Biochemist: The target is a DUF2314 domain-containing protein from Hymenobacter: MRYCLCLLLAAFLATPVLGQQPVPASIAALVGQLEQNADEKLPEAPLKEARRTFAQTRQRYSRGLPPGSQLYLTAQILNEAAVPEPVVVRVASWEAGRVVGHIVRLHSDGTSVAAAPAEFEEAAVLDWALLRPNGSEEGNHLGKFLELEERLAALSDH

The starting design is a 90-residue minibinder: MRTLEFKGEIYELDEDYVKKEDDEPYMNFENKEEDIVIIAFIVDGKLNLAINSLDPKGPMTLEQQKEYLKGIKKENKEKIKEIFKELGLI

Here is the predicted structure of the unmutated complex.
Amino acid sequence: MRYCLCLLLAAFLATPVLGQQPVPASIAALVGQLEQNADEKLPEAPLKEARRTFAQTRQRYSRGLPPGSQLYLTAQILNEAAVPEPVVVRVASWEAGRVVGHIVRLHSDGTSVAAAPAEFEEAAVLDWALLRPNGSEEGNHLGKFLELEERLAALSDH
Amino acid sequence: MRTLEFKGEIYELDEDYVKKEDDEPYMNFENKEEDIVIIAFIVDGKLNLAINSLDPKGPMTLEQQKEYLKGIKKENKEKIKEIFKELGLI
């Protein structure tokens, strides 16, 4: 019976870590843009756009997203220096105006993980992105705006 | 035709934010002068309303939304339902 107990303990230690799930490419790109431009002011136009659809997105989450869907929020949270910093959070729960989730970070090999915990009021939210299992994306107004700006800047090199 | 009058202000239907997805249709009505949006959605056949500021620095809390919406009258809600029907969303 001691051998069986050791096997059970080993099984518990081998459980997978949910924070190692990869994130969609669009979310990884957004995280990279925010990290690269950490000292720059965010553009206002996409944030205004996000507010037009925020309440319906909150309602869709509260009703239950289709299986395999993922919701990401971009939010201002205080960093280690007590300065507001925009971060992308994979939502775990959203109840009574409070959001709980995990901050998305990029590894040096380009992979991403939602690992660091975060909790904040929904008033801190800047943008939202809903990713469906079929690869379709709604929202991500900030990410789409930043990608467009980058493409336009590349064209102006001519 | 596709406007709401609420608290002496005009809210215009934003046709870019009209959705027919599944059983949860949505419509947005925007007051461009105040930068406020009213979001209308149908859940289980019942009309629900939310409101938000479009100011990036000041989204409304749930309490602020509730206070603002207290003035919504039955005739406003009936007009919103009529617009849902006109657009084929219900």
């Amino acid at each position: 019976m001691r051998y069986c107990l050791c096997l059970l303990l080993a099984a518990f230690l081998a459980t997978p870590v949910l924070g190692q799930q990869p994130v969609p490419a669009s979310i990884a790109a957004l995280v990279g843009q925010l990290e690269q431009n950490a000292d720059e002011k965010l553009p206002e136009a996409p944030l205004k756009e996000a507010r037009r659809t925020f309440a319906q997105t909150r309602q869709r989450y509260s009703r239950g997203l289709p299986p395999g869907s993922q919701l990401y929020l971009t939010a201002q949270i205080l960093n280690e220096a007590a300065v507001p910093e925009p971060v992308v959070v994979r939502v775990a729960s959203w109840e009574a105006g409070r959001v709980v989730g995990h901050i998305v970070r990029l590894h040096s090999d380009g992979t991403s993980v939602a690992a660091a915990p975060a909790e904040f009021e929904e008033a801190a939210v800047l943008d939202w992105a809903l990713l469906r299992p079929n690869g379709s994306e709604e929202g991500n107004h900030l990410g789409k705006f930043l990608e467009l700006e980058e493409r336009l800047a590349a064209l102006s090199d001519h | 035709m596709r406007t709401l009058e609420f608290k002496g202000e005009i809210y215009e239907l934003d046709e870019d934010y009209v959705k027919k997805e599944d059983d949860e249709p949505y419509m947005n009505f925007e007051n461009k002068e105040e930068d406020i949006v009213i979001i209308a959605f149908i859940v289980d056949g019942k009309l629900n309303l939310a409101i938000n500021s479009l100011d990036p620095k000041g989204p409304m809390t749930l309490e602020q939304q509730k206070e603002y919406l207290k003035g919504i009258k039955k005739e406003n809600k009936e007009k919103i339902k009529e617009i849902f029907k006109e657009l084929g969303l219900i």

How does it sit?

Structural biologist: Its sheet and loops lie against a helical, arginine-rich stretch of the target. Binder Ile39, Phe41 and Val43 pack along target Ala55, Gln56, Gln59 and Arg63, while binder Glu24, Glu30, Asp35 and Asp44 form salt bridges. Every structure and every gain, loss or tie here is computed, not measured.

Biochemist: Binder Glu21 lies near the like-charged target Glu138, and binder Leu54 packs against target Lys48, Arg51 and Arg52. Suppose Glu21→Lys and Leu54→His were present. Would this be a poorer binder?

Structural biologist: Yes, a poorer one by prediction, with no reliable pose. Histidine may fit those side chains' hydrocarbon stems less well, but the two mutations can't be separated. The start remains our reference, the best design so far.

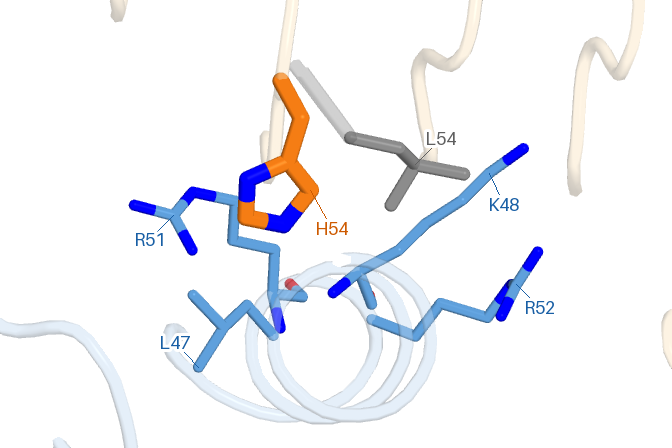
Leu54→His overlaid on the reference pose near target Lys48, Arg51 and Arg52, with the old side chain gray, the new one orange and target residues blue. Each close-up shows one of several predicted models, with close polar atoms joined by dashes; the text follows the consensus of the predictions, so the two can differ.

Biochemist: Binder Pro56 touches target Glu44 and makes a backbone hydrogen bond to target Arg51; binder Gln65 hydrogen-bonds to target Arg58. Is Pro56→Lys with Gln65→Met a gain in affinity?

Structural biologist: No, predicted affinity falls, and the placement becomes uncertain. Losing proline may loosen the loop, and methionine is a poor hydrogen-bond partner for arginine.

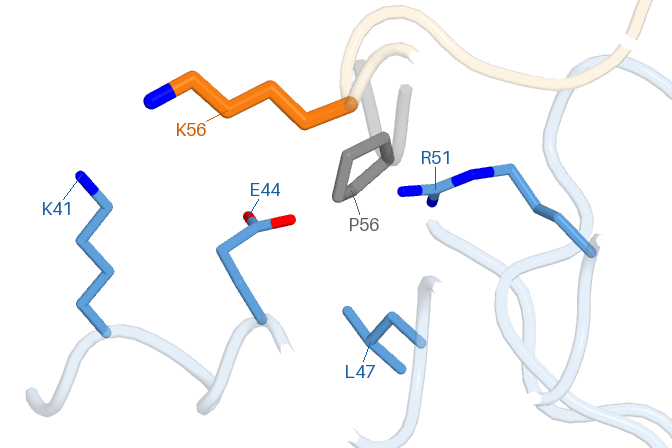
Pro56→Lys near target Glu44 and Arg51.

Biochemist: Binder Glu30 forms a salt bridge with target Arg52, and binder Phe41 rests on target Gln59. What is the impact of Glu30→Arg with Phe41→Leu?

Structural biologist: Predicted binding strength decreases, and no trustworthy pose emerges. Facing arginine with arginine plausibly turns attraction into repulsion, though the leucine may contribute.

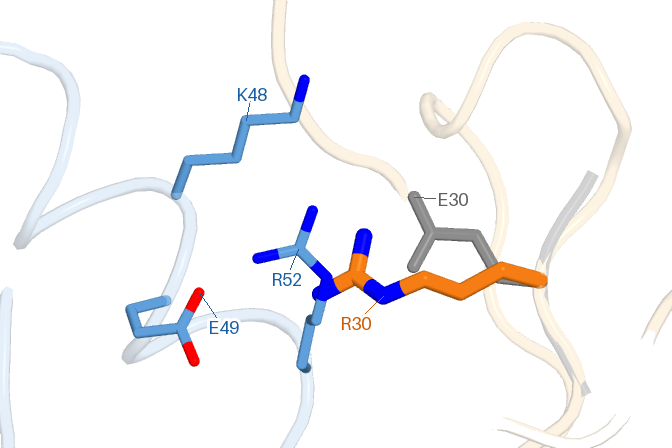
Glu30→Arg overlaid on the reference pose near target Lys48, Glu49 and Arg52.

Biochemist: Suppose Phe41→Asp and Gln65→Glu replaced the residues touching target Gln59 and Arg58. Would binding suffer?

Structural biologist: No, it is predicted to improve. Binder Asp41 hydrogen-bonds to target Gln56 and pairs with target Arg63, which binder Asp44 lets go. Binder Glu65 forms a salt bridge with target Arg58. Acids probably suit this positive face, and both carry forward into the new reference.

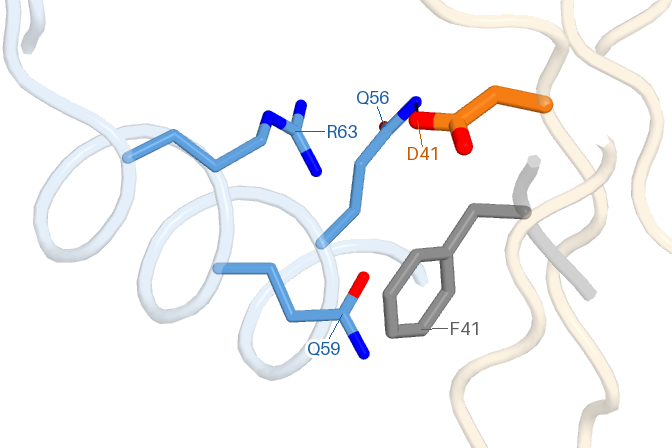
Phe41→Asp near target Gln56, Gln59 and Arg63.

Biochemist: Does Glu30→Asp, shortening the acid paired with target Arg52, gain affinity?

Structural biologist: No, it reduces predicted affinity. The salt bridge survives, and binder Asp14 adds another to the same arginine, so the contacts don't explain the loss. Aspartate's weaker liking for strands might.

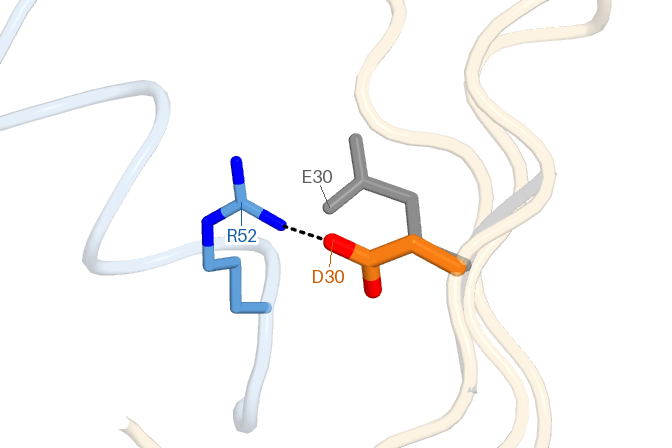
Glu30→Asp beside target Arg52.

Biochemist: Binder Ile39 packs against target Gln56, and binder Asn52 hydrogen-bonds to the backbone of target Arg51. How do Ile39→Arg and Asn52→Leu affect binding?

Structural biologist: Predicted strength drops sharply, with no dependable pose. One mutation brings positive charge to a positive surface and the other removes a hydrogen-bonding group; either could be responsible.

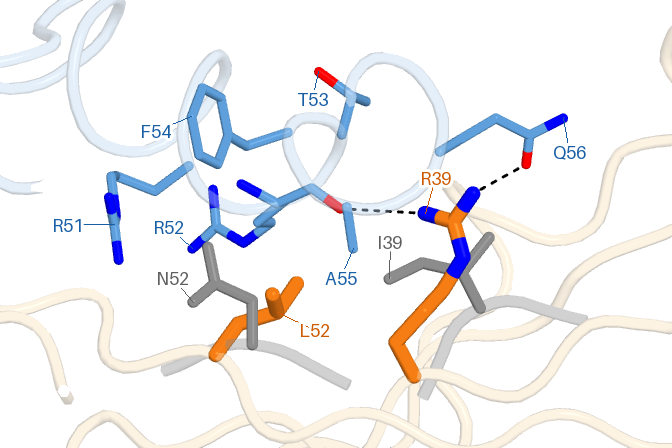
Ile39→Arg and Asn52→Leu near target Arg51, Arg52, Ala55 and Gln56.

Biochemist: Binder Tyr26 leans on target Gln56, and binder Glu65 pairs with target Arg58. With Tyr26→Thr and Glu65→Gln, would the binder be poorer?

Structural biologist: Yes, the prediction is poorer. Binder Thr26 touches and hydrogen-bonds to target Gln56, but binder Gln65 keeps only a hydrogen bond to target Arg58. The lost charge pairing may be the cost.

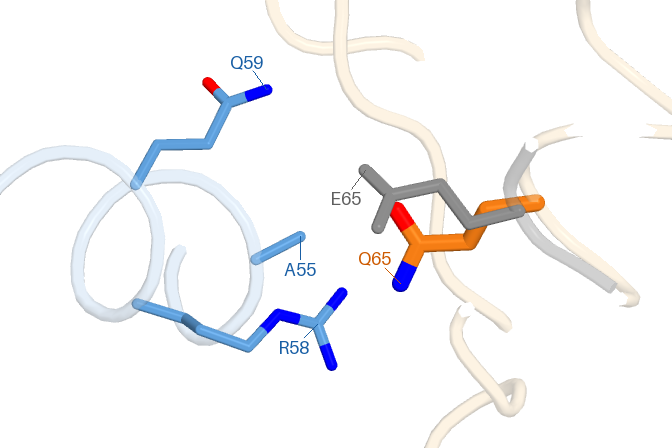
Glu65→Gln near target Arg58 and Gln59.

Biochemist: Is Tyr26→Thr alone, removing that ring from target Gln56, a gain-of-affinity substitution?

Structural biologist: Yes, predicted affinity improves, and this becomes the reference. Threonine only grazes target Gln56, but binder Ala50 now packs there, and binder Asn28 and Asn48 gain hydrogen bonds to target Arg52 and Gln59, respectively. Less bulk may let the sheet settle, although binder Asp22 and Asp41 lose salt bridges. This also implicates Glu65→Gln in the previous loss.

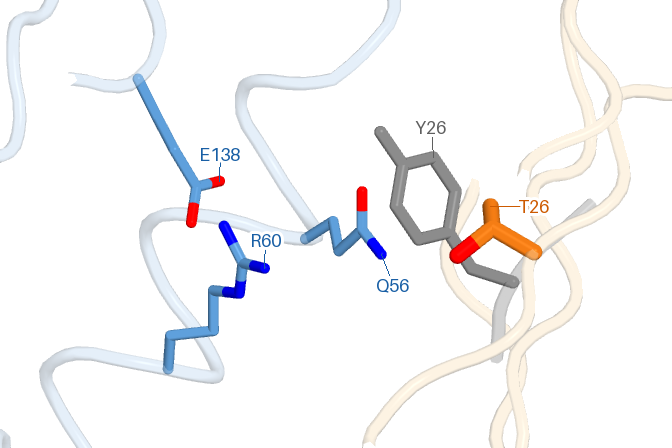
Tyr26→Thr near target Gln56, Arg60 and Glu138.

Biochemist: Binder Leu54 sits against target Lys48, Arg51 and Arg52, with a backbone hydrogen bond to Arg51. What does Leu54→Asp do?

Structural biologist: Computed binding strength falls steeply, and the pose is no longer credible. Despite the positive neighbors, this spot seems to need hydrophobic packing against their stems, which also fits the histidine variant.

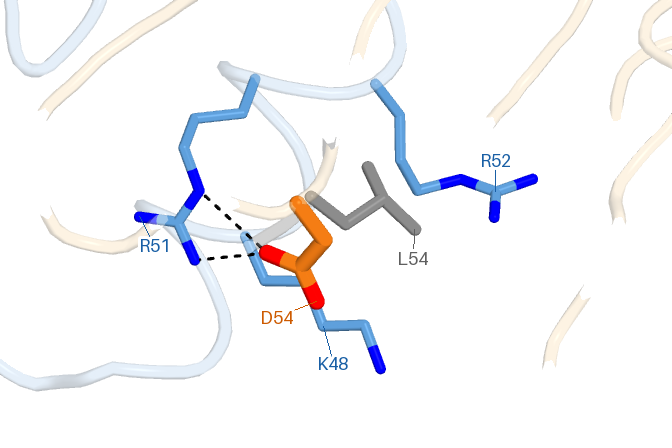
Leu54→Asp near target Lys48, Arg51 and Arg52.

Biochemist: Binder Asp41 hydrogen-bonds to target Gln56, and binder Leu62 contacts target Arg58 and Ala96. Suppose we had Asp41→Phe and Leu62→Lys. A poorer binder?

Structural biologist: Yes, much poorer by prediction, without a convincing pose. Phenylalanine gives up the hydrogen bond, and lysine puts positive charge beside an arginine. Both could hurt.

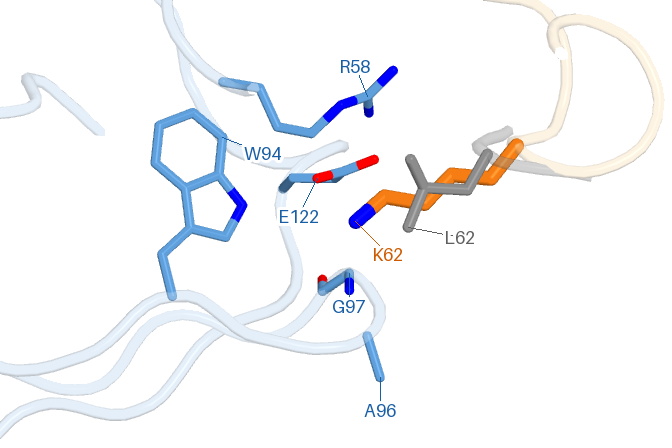
Leu62→Lys overlaid on the reference pose near target Arg58, Ala96 and Glu122.

Biochemist: Does Leu62→Lys raise affinity when paired with Gln64→Glu, at a binder position with no lasting target contact?

Structural biologist: No, predicted affinity is greatly reduced. Binder Lys62 still touches target Arg58 but loses target Ala96, while binder Glu64 stays out of contact. That points toward the lysine.

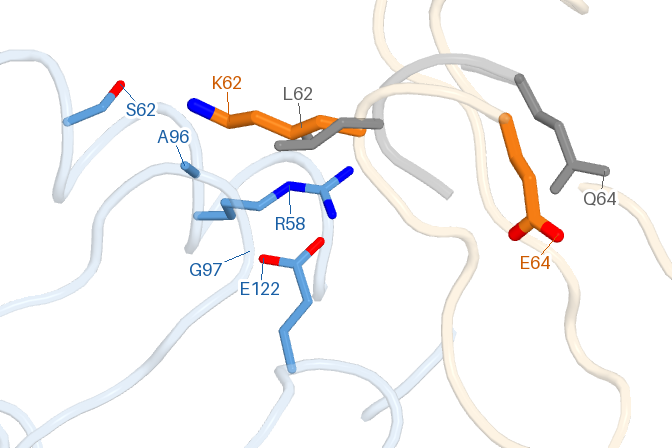
Leu62→Lys and Gln64→Glu near target Arg58, Ser62 and Ala96.

Biochemist: Binder Asp35 has no stable contact in this reference. What is the impact of Asp35→Thr with Leu62→Lys?

Structural biologist: Predicted strength decreases greatly, and the binder can't be placed with confidence. Lysine is the common factor in these losses, though it never appears alone.

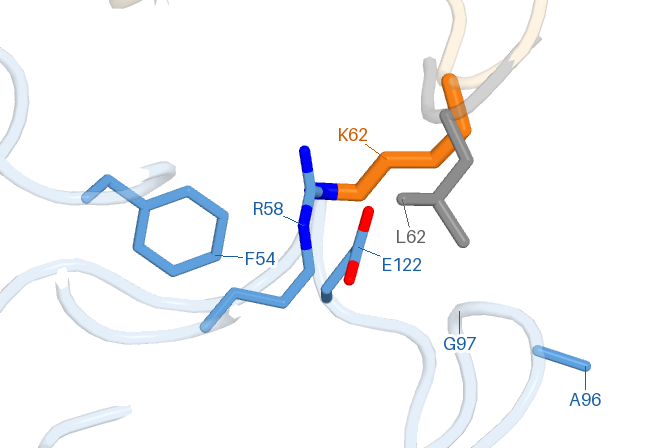
Leu62→Lys overlaid on the reference pose near target Phe54, Arg58 and Ala96.

Biochemist: Binder Ala50 nestles against target Ala55 and Gln56. Would Ala50→Trp make a poorer binder?

Structural biologist: Yes, far poorer in the prediction. Tryptophan contacts target Ala55 and Gln59, but binder Asn28 and Asp41 lose their hydrogen bonds to target Arg52 and Gln56. Its bulk probably props the sheet away from the helix.

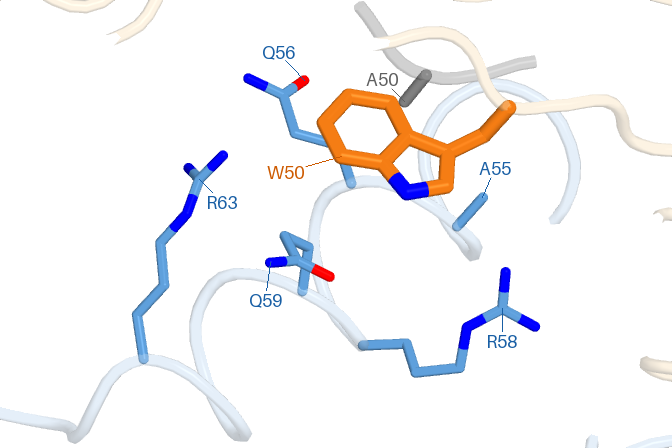
Ala50→Trp near target Ala55, Gln56 and Gln59.

Biochemist: Binder Asn28 touches and hydrogen-bonds to target Arg52. Is Asn28→Ile a gain?

Structural biologist: No, predicted affinity is about unchanged, so the reference stays. Isoleucine keeps the packing without the hydrogen bond. Binder Asp14 and Lys19 gain salt bridges to target Arg52 and Glu138, while binder Tyr17 loses contacts, so the changes may cancel.

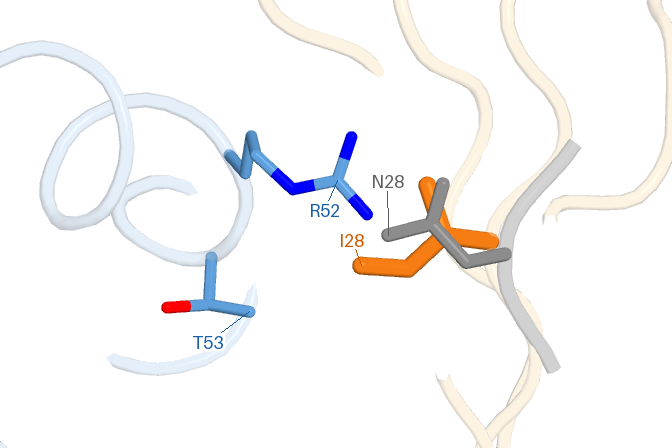
Asn28→Ile near target Arg52 and Thr53.

Biochemist: Binder Val43 rests on target Arg63, and binder Ala50 on target Ala55 and Gln56. How do Val43→Thr and Ala50→Leu affect binding?

Structural biologist: Modelled binding strength decreases. Threonine hardly reaches target Arg63. Leucine extends to target Gln59, but the hydrogen bonds lost with tryptophan disappear again. That suggests crowding, though threonine may share the blame.

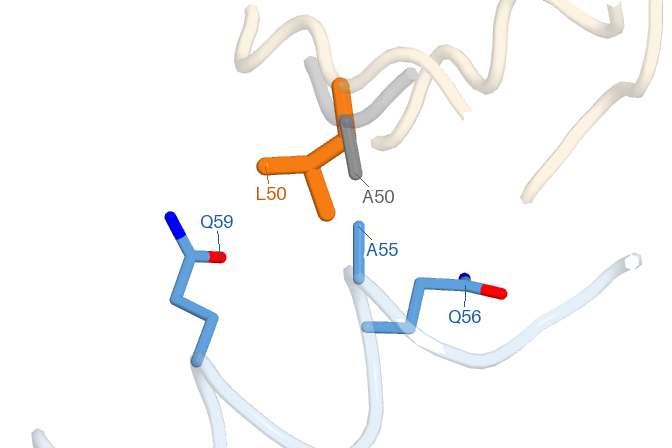
Ala50→Leu near target Ala55, Gln56 and Gln59.

Biochemist: Suppose Asn28→Ile, at target Arg52, came with Lys57→Asp, in a binder loop position without sustained contact. Would binding weaken?

Structural biologist: No, it is predicted to strengthen, and both mutations enter the reference. Binder Ile28 packs against target Arg52, the Asp14 and Lys19 bridges appear again, and binder Thr26 hydrogen-bonds to target Gln56. Since isoleucine alone was neutral, Asp57 seems to tip the balance. It makes no steady contact, so longer-range attraction to the positive face is one possible reason.

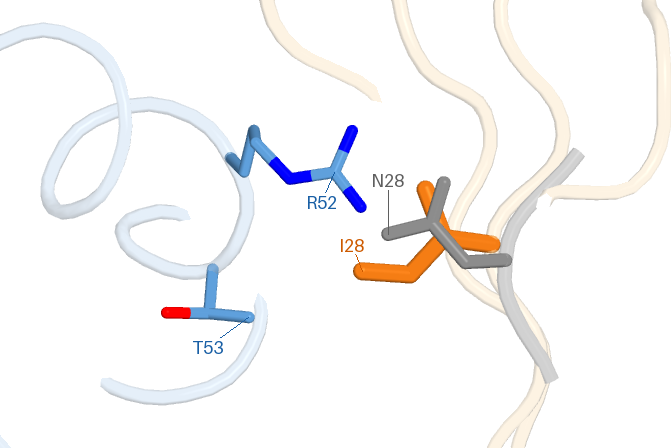
Asn28→Ile beside target Arg52 and Thr53.

Biochemist: Neither binder Ile42 nor Gly58 consistently touches the target. Does Ile42→Leu with Gly58→Lys improve affinity?

Structural biologist: No, it lowers computed affinity. Neither new residue makes steady contact, but binder Pro59 loses its packing on target Ala123. Replacing glycine may reshape that loop.

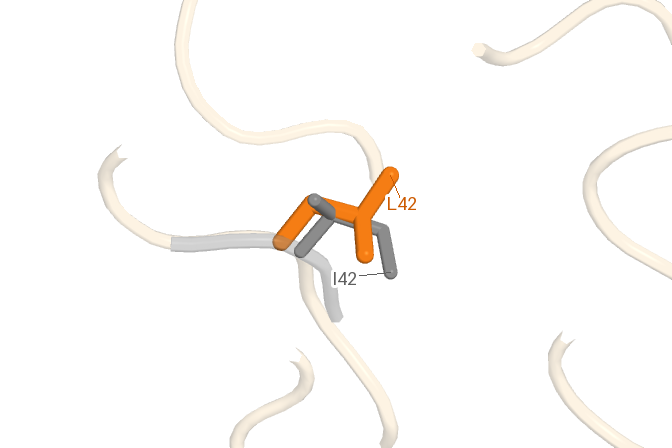
Ile42→Leu, with no target residue close enough to draw.

Biochemist: Now binder Asp35 pairs with target Lys48, while binder Leu62 packs against target Arg58 and makes a backbone hydrogen bond to target Glu122. What do Asp35→Thr and Leu62→Lys do here?

Structural biologist: Predicted strength decreases sharply. Both positions lose their contacts, although binder Glu34 takes over the bridge to target Lys48. That substitute makes lysine the likelier culprit.

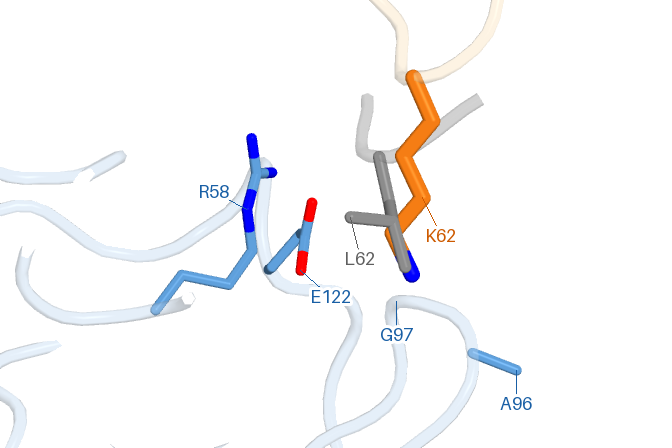
Leu62→Lys near target Arg58, Ala96 and Glu122.

Biochemist: Which design is best overall?

Structural biologist: The one carrying Tyr26→Thr, Asn28→Ile, Phe41→Asp, Lys57→Asp and Gln65→Glu. It is predicted to bind far better than the start, with a confidently modelled interface: MRTLEFKGEIYELDEDYVKKEDDEPTMIFENKEEDIVIIADIVDGKLNLAINSLDPDGPMTLEQEKEYLKGIKKENKEKIKEIFKELGLI

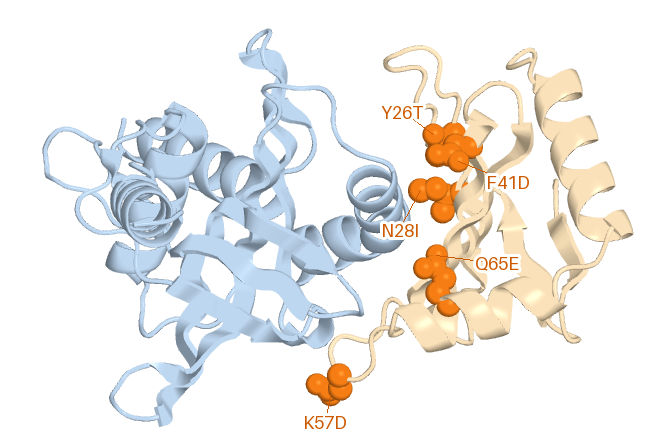
The final complex, with the target pale blue, the binder pale orange and side chains differing from the start as orange spheres.

Biochemist: What does this target want from a binder?

Structural biologist: The predictions favor acids around its positive face: binder Glu30 at target Arg52, Asp35 at target Lys48, Glu65 at target Arg58 and Asp41 at target Gln56, probably helped by binder Asp57. They also favor hydrophobic packing against the long side chains, from binder Leu54 and Leu62, supported by Ile28, Ile39 and Val43. Compact residues, binder Thr26 and Ala50, appear to let the sheet lie close.

They disfavor bulk at binder position 50, aspartate at 54 and a shorter acid at 30. On the evidence of paired mutations, they also argue against lysine at 62 and new positive charge at binder positions 30, 39, 56 or 58.